Client: The target is the bifunctional (P)ppGpp synthetase/guanosine-3',5'-bis(diphosphate) 3'-pyrophosphohydrolase from Betaproteobacteria.

Target sequence: MRERQSERLITADWGRPRDEVFPVDVVVESMDRQGLLRDISEVFSREKINVTAVNTLSKNLQARMAFTLEVHGLDELKRTLALVRDVPGVLSASRR

Starting nanobody, numbered sequentially: EVQLVESGGGLVQAGGSLRLSCVASGISLSKYFTAWYRQPPGNERDWVATILADATDYADSVKGRFTVSRDNAKNTLYLQMNSLEPEDTATYYCWDQRKEIWGQGTLVTVSS

Modelled complex:
């Protein structure tokens, strides 16, 4: 609980590059409509999330797509998923 | 730095075909979101097609006639345009939304 005097905070991230990312799979469920992929992709682009893979899992009455995202941490992932859920026609978006 | 250079535009008669190219440098297209847009004379820029990784999506007005694809070895995005109509006349732009950059555009004119 106590704050310690610490200059080593600078050294705390010395072994971790600030641009380090790791892959996370997410699944997006939505109505099947034209421009759906574009609208979801705009969220990723605005949030500066790289997408390395996209797989269509089903296309019947609903589109189900799996995306492999490169994220810096859980906060970025949570924010990104919340924005994807706001895309018109998206029913759900979650980590796989 | 990232550059996108479109080419392949020209004059073509209605019903014809044309293939546009977009060569990227400074960014790999194989894993990133890219798109084709077009701007008809005197109008706003309209979305045409998107490719993200291996997935594609098209505007209703071009679906079935246009095909977006990518050649990873050449770092080049393509737009194959078949059954062209005069309404397809526009300057076509390659766009990378991740880097928010546009190419210079290539003009397609479809005559009757």
């Amino acid at each position: 609980m106590r704050e310690r005097q610490s200059e080593r905070l600078i050294t705390a991230d010395w072994g971790r590059p600030r641009d380090e990312v790791f892959p996370v799979d997410v699944v997006v469920e939505s109505m099947d409509r034209q421009g759906l992929l574009r609208d979801i992709s705009e969220v990723f682009s605005r949030e500066k999330i790289n997408v390395t893979a996209v797989n269509t899992l089903s296309k019947n009455l609903q589109a189900r797509m799996a995306f492999t995202l490169e994220v810096h941490g859980l906060d970025e992932l949570k924010r990104t998923l919340a924005l994807v859920r706001d895309v018109p026609g998206v029913l759900s978006a979650s980590r796989r | 730095e990232v550059q996108l250079v479109e080419s392949g535009g020209g004059l073509v008669q209605a019903g014809g075909s044309l293939r546009l190219s977009c060569v990227a440098s400074g960014i790999s297209l194989s894993k990133y979101f890219t798109a084709w847009y077009r701007q008809p004379p005197g109008n706003e820029r309209d979305w045409v097609a998107t490719i993200l990784a291996d997935a594609t999506d098209y505007a209703d007005s071009v679906k079935g006639r246009f095909t977006v694809s990518r050649d990873n070895a050449k770092n080049t995005l393509y737009l194959q345009m078949n059954s062209l109509e005069p309404e397809d006349t526009a300057t076509y732009y390659c766009w990378d939304q991740r880097k928010e950059i546009w190419g210079q555009g290539t003009l397609v004119t479809v005559s009757s």

Consultant: The structures and outcomes here are a model's predictions, plausible but never measured.

Client: Binder E100, in CDR3, has no steady contact with the target. What does E100->P do?

Consultant: It gives a poorer predicted binder, with no reliable placement on the target. Lost contacts cannot explain that, but proline may distort the loop by restricting its backbone.

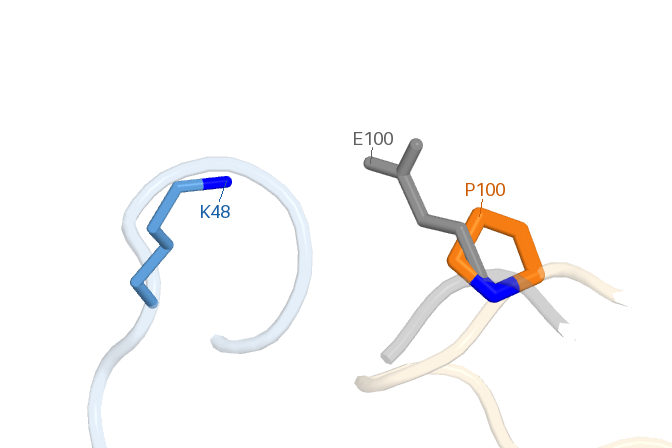
E100->P near target K48, with the old side chain gray, the new one orange and target residues blue. Throughout, dashed lines are the polar contacts of just the one model drawn; the description keeps to bonds found in a majority of the models.

Client: In CDR2, D57 hydrogen-bonds to the backbone of target G35, L36 and L37 and rests against G35 and L37. How about D57->F?

Consultant: That variant is a far poorer predicted binder, and the model cannot settle on a pose. These target residues lead into a helix, where exposed backbone NH groups welcome a negative charge. A phenyl ring probably leaves them unsatisfied.

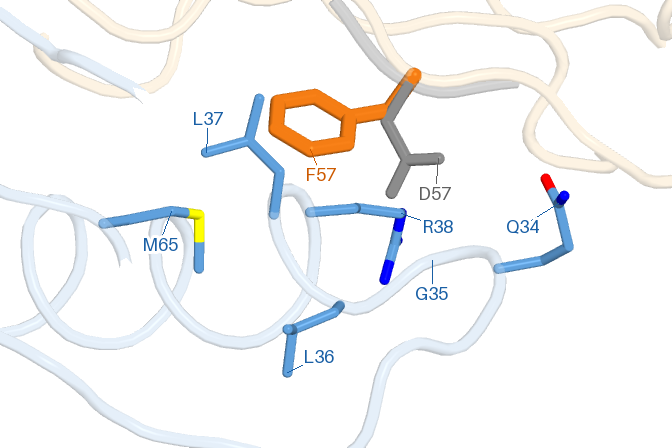
D57->F laid onto the parent's pose, beside target Q34 through R38 and M65.

Client: L52, also in CDR2, lies against target V51 and V54. Does L52->F change things?

Consultant: It makes a poorer predicted binder whose position is uncertain. Both side chains are hydrophobic, so the rigid, larger ring may simply fit this patch less well.

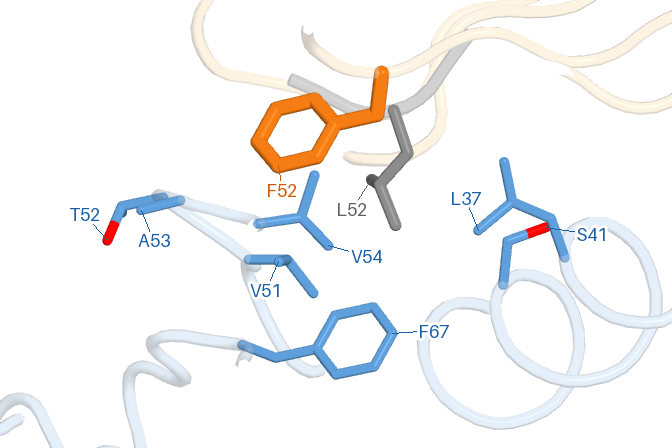
L52->F among target L37, S41, V51, V54 and F67.

Client: Y32 in CDR1 only grazes target N50. What about Y32->R?

Consultant: A poorer predicted binder results, without a dependable pose. So faint a contact explains little, though a long, charged side chain might unsettle CDR1.

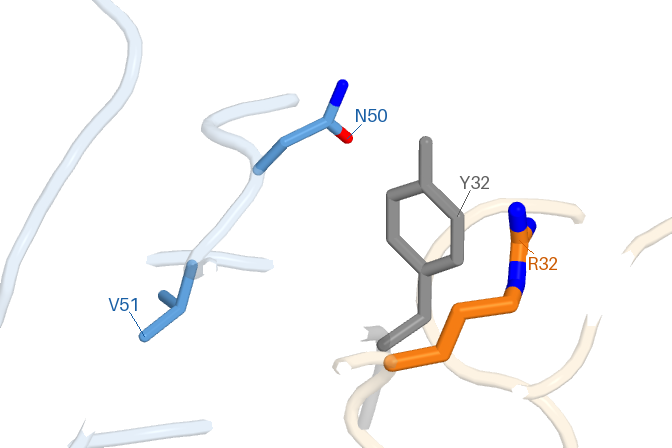
Y32->R overlaid on the parent's pose, near target N50 and V51.

Client: Suppose D57, with its hydrogen bonds to the start of the target helix, takes the swap D57->T?

Consultant: The variant is a much poorer predicted binder, and no convincing complex emerges. Threonine can hydrogen-bond, but its neutral hydroxyl is probably a weak substitute for a carboxylate.

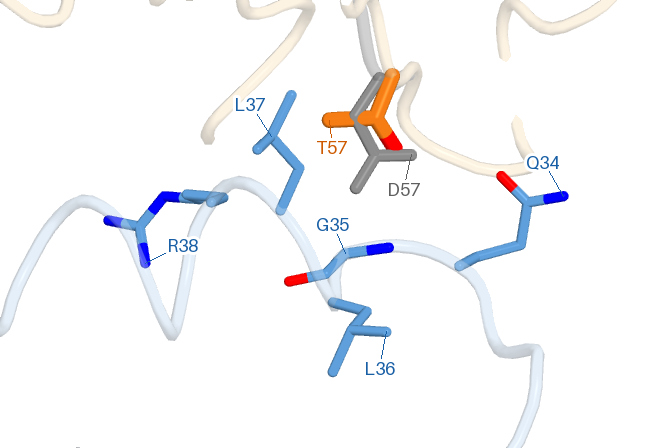
D57->T placed on the parent's pose, beside target Q34 through R38.

Client: F33 in CDR1 presses against S41 on the target helix. What happens with F33->S?

Consultant: This is a far better predicted binder and becomes the parent. S33 hydrogen-bonds to target S41. Binder D57 also gains a bond to the target's R38 backbone, and binder R98 now leans on target K48. Removing the ring probably lets the nanobody seat more closely while giving S41 a polar partner.

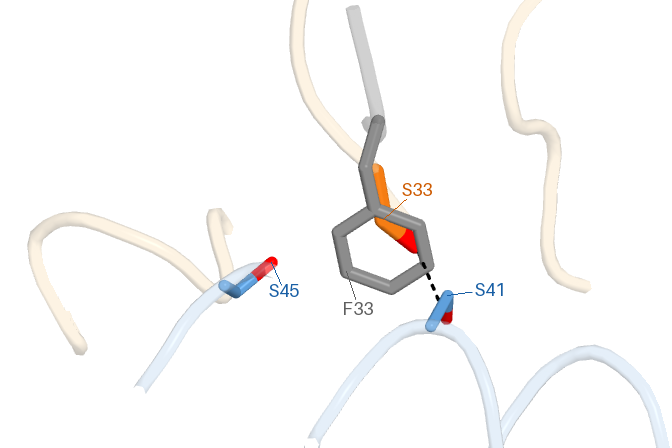
F33->S facing target S41 and S45.

Client: T50 in CDR2 rests on target R38. And T50->L?

Consultant: It yields a poorer predicted binder. Leucine touches target L37 as well as R38, so added contact is not enough. The space may suit something smaller.

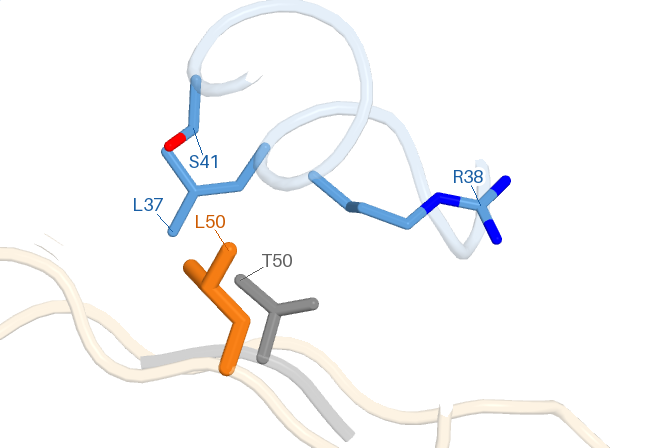
T50->L beside target L37, R38 and S41.

Client: In this parent, L52 touches target S41, V51, V54 and F67. How does L52->P fare?

Consultant: It is a far poorer predicted binder, with no trustworthy pose. Proline has less reach and may bend CDR2. Taken with phenylalanine, this suggests the patch needs leucine's particular size and shape.

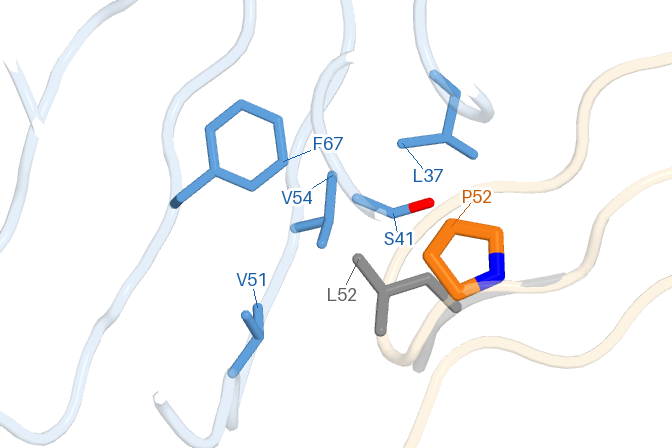
L52->P laid onto the parent's pose, near target L37, S41, V51, V54 and F67.

Client: Y32 still just brushes target N50. What does Y32->H give?

Consultant: A better predicted binder, which is carried forward. H32 itself only skims target S45, but neighboring binder K31 now meets target N50, forms a backbone-to-backbone hydrogen bond with V51 and makes a salt bridge to E70. The benefit looks indirect: a compact ring may let CDR1 settle in a way that tyrosine and arginine do not.

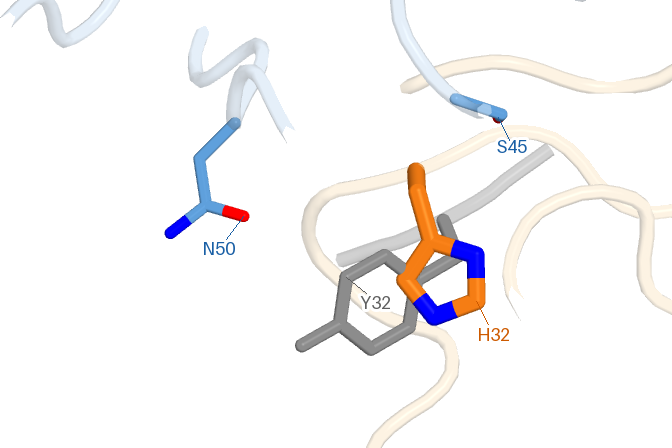
Y32->H near target S45 and N50.

Client: D57 now hydrogen-bonds to the target backbone from G35 through R38. What about D57->E?

Consultant: That is an equally good predicted binder, more or less, so the parent stays. Glutamate keeps those bonds and also rests against target L36. The carboxylate appears to matter more than the length of its stalk.

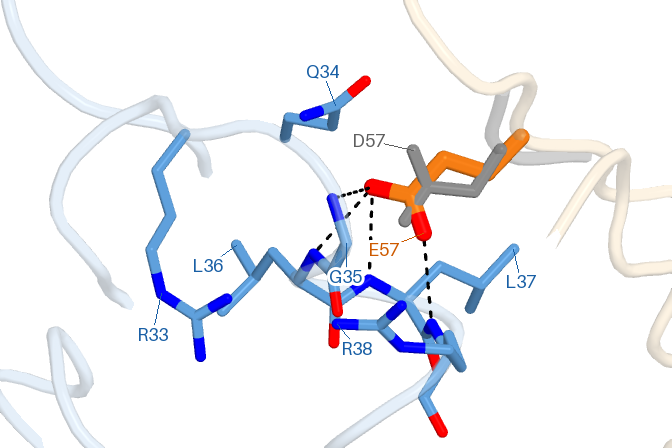
D57->E beside target R33 through R38.

Client: And D57->V, at that same set of backbone bonds?

Consultant: Valine makes a far poorer predicted binder that the model cannot place with confidence. Its side chain accepts no hydrogen bonds. Like phenylalanine and threonine, it lacks the acidic group that seems to cap the target helix.

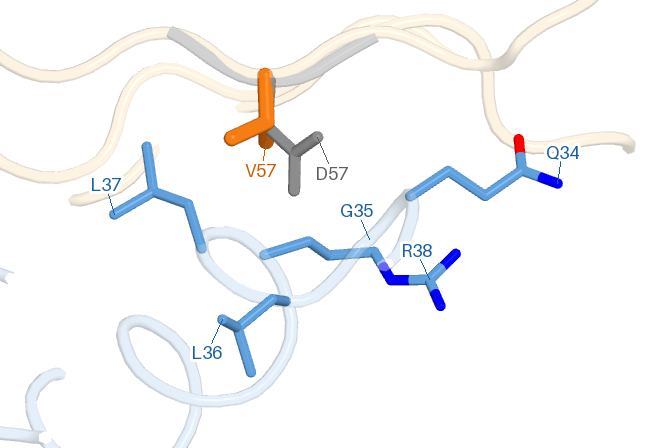
D57->V overlaid on the parent's pose, beside target Q34 through R38.

Client: Next door, binder Y58 makes only glancing contact with target Q34. Does Y58->V matter?

Consultant: The variant is a comparable predicted binder and is not kept. Valine likewise grazes Q34, while binder D57 loses its packing against target G35 and its bond to the L37 backbone. The tyrosine ring seems to contribute little.

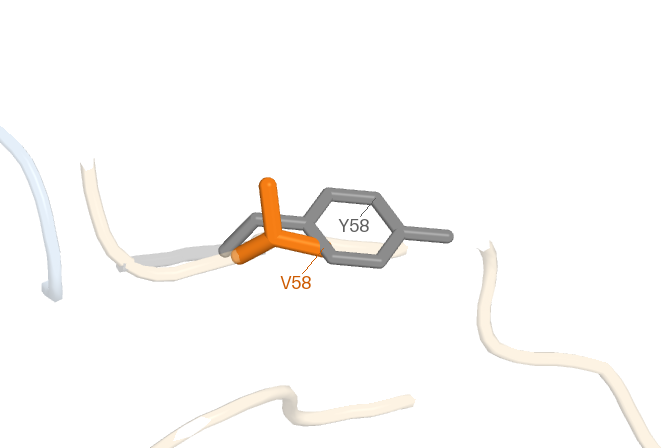
Y58->V, with no target residue near enough to be drawn.

Client: R98 in CDR3 lies along target K48 and hydrogen-bonds to its backbone and to N50. What follows from R98->E?

Consultant: A much poorer predicted binder. Only a backbone hydrogen bond with K48 remains, and the N50 bond is gone. Although a nearby lysine might seem to invite an acid, this loop probably wants a long hydrogen-bond donor.

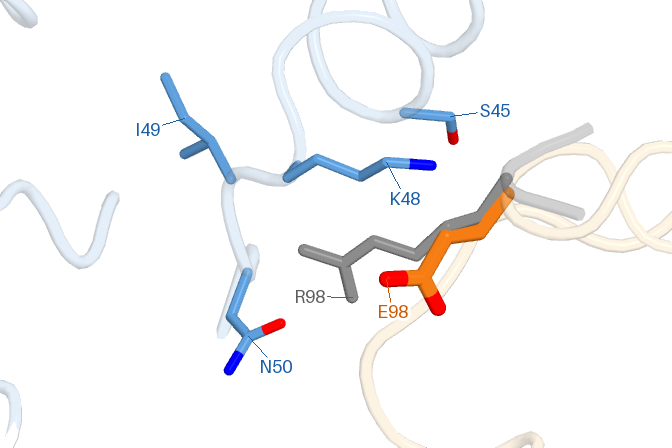
R98->E near target S45, K48, I49 and N50.

Client: S33 hydrogen-bonds to target S41 and S45. What if S33->F restores the original residue?

Consultant: It leaves a far poorer predicted binder. The ring contacts target R38, S41 and E42, but the serine's bonds vanish. Binder K31 also loses its backbone bond to target V51, and binder L52 loses touch with target F67. Bulk here seems to pry the surrounding interface apart.

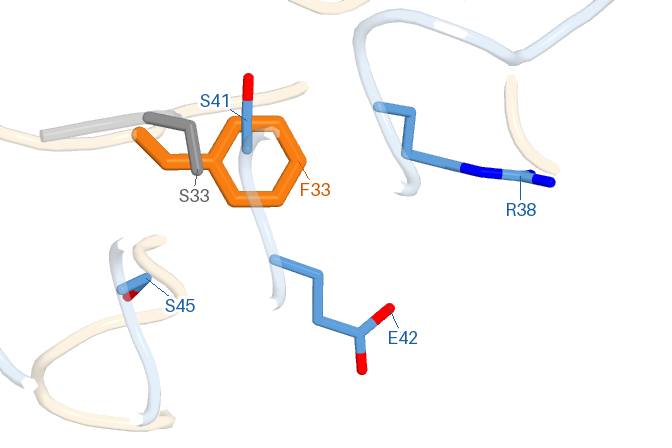
S33->F against target R38, S41, E42 and S45.

Client: K31 in CDR1 touches target N50 and T52, bonds backbone to backbone with V51 and pairs with E70. How about K31->Y?

Consultant: It comes out as a similar predicted binder, and the parent is unchanged. Tyrosine gives up the salt bridge but keeps the rest, suggesting that the charge pair is dispensable.

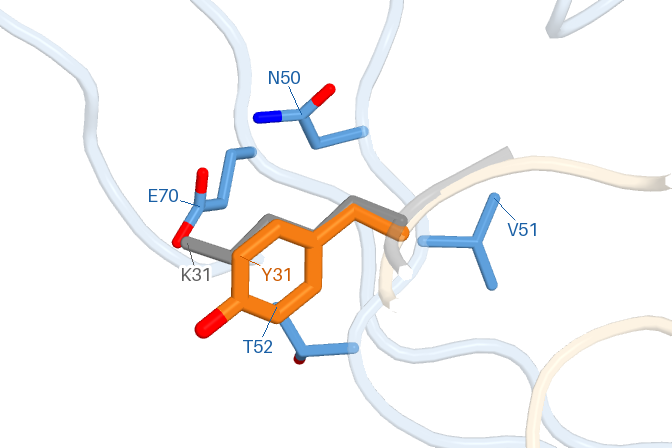
K31->Y beside target N50, V51, T52 and E70.

Client: Back at R98, with its hold on target K48 and N50, what does R98->K do?

Consultant: The variant is about level with the parent as a predicted binder, so arginine stays. Lysine retains only the N50 hydrogen bond. Since glutamate loses that bond, the N50 link or the positive charge probably counts for more than touching K48.

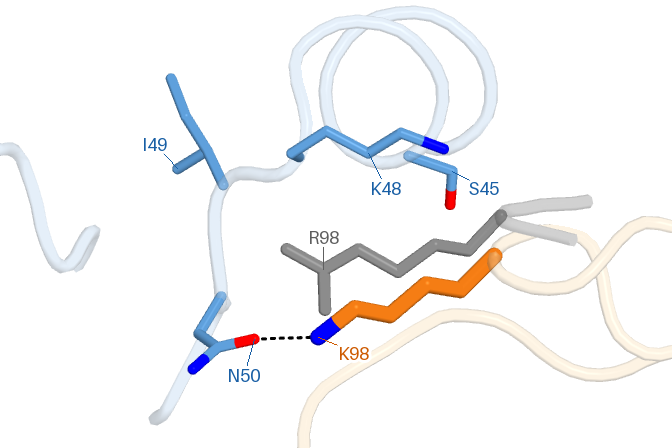
R98->K near target S45, K48, I49 and N50.

Client: T50 still sits against target R38. What is the effect of T50->D?

Consultant: It produces a far poorer predicted binder. Aspartate stays against R38 and hydrogen-bonds to its backbone, but no salt bridge appears. Burying an unpaired charge may be costly. Considering leucine too, the position seems to prefer a small, neutral residue.

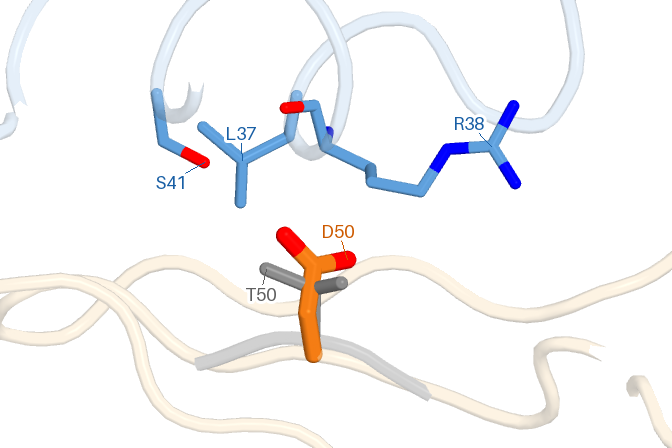
T50->D beside target L37, R38 and S41.

Client: The binder's A53, in CDR2, touches the target's A53 and V54. What about A53->L?

Consultant: Leucine gives a better predicted binder, and this variant becomes the parent. It spreads across target V51, T52, A53 and V54, probably burying more hydrophobic surface along that strand. Binder K31 loses its salt bridge to target E70, another sign that the pair is optional.

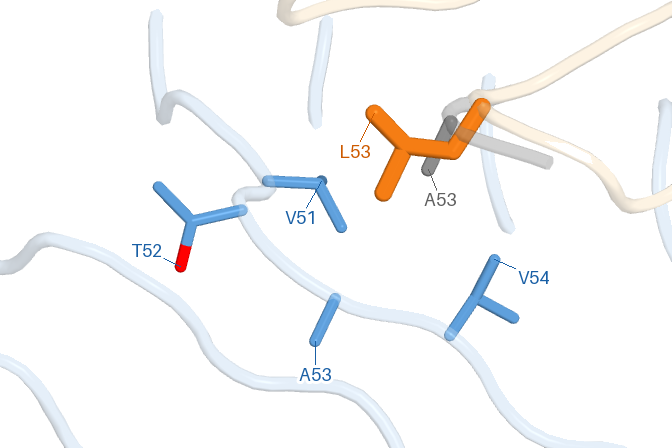
Binder A53->L along target V51, T52, A53 and V54.

Client: Binder D54, in the same loop, scarcely reaches target V54. And D54->N?

Consultant: It is neither a better nor a poorer predicted binder to any clear degree, and is not adopted. Asparagine makes the same faint contact, so charge seems unimportant here.

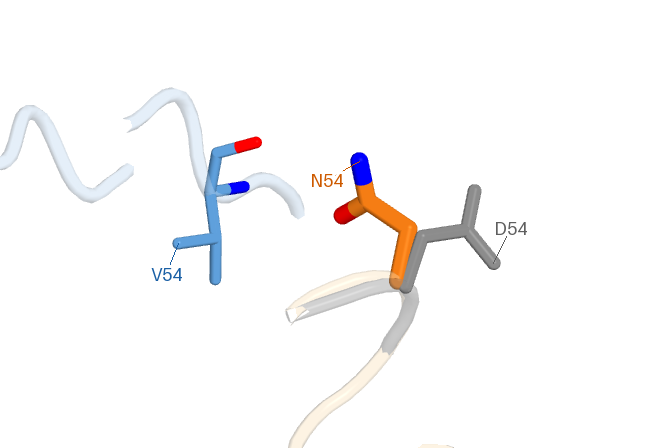
D54->N near target V54.

Client: Which design comes out best overall?

Consultant: The one carrying F33->S, Y32->H and A53->L. It is a far better predicted binder than the start, with a confidently modelled interface.

Its sequence is: EVQLVESGGGLVQAGGSLRLSCVASGISLSKHSTAWYRQPPGNERDWVATILLDATDYADSVKGRFTVSRDNAKNTLYLQMNSLEPEDTATYYCWDQRKEIWGQGTLVTVSS

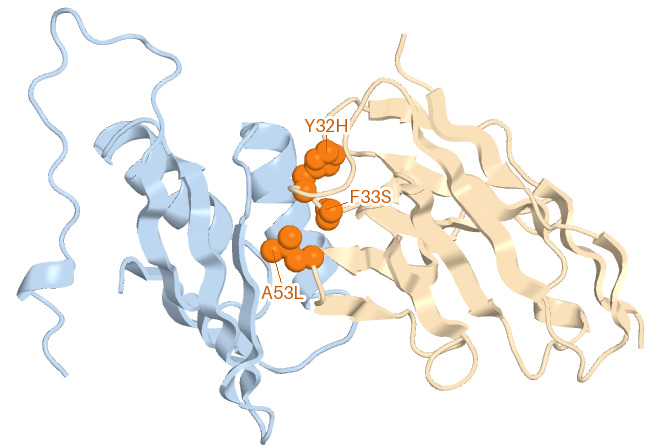
The final complex, with the target pale blue, the binder pale orange and the side chains that differ from the start as orange spheres.

Client: So what does this target want from a binder?

Consultant: The predictions favor an acid at binder position 57 to cap the target backbone from G35 through R38, and a small polar residue at 33 to bond with target S41. They favor leucine at 52, against target V51 and F67, and leucine at 53 along the adjoining strand. Position 98 suits arginine or lysine reaching target N50, and 50 suits threonine against target R38. Histidine at 32 seems to help the backbone of 31 pair with target V51. Binder W47, A55, D60 and Q97 add contacts, but no variant tests them.

The side chains at 31, 54 and 58 each tolerate the swap tried. The predictions argue against uncharged residues at 57, bulk at 33 or 50, acids at 50 or 98, arginine at 32, phenylalanine at 52, and proline at 52 or 100.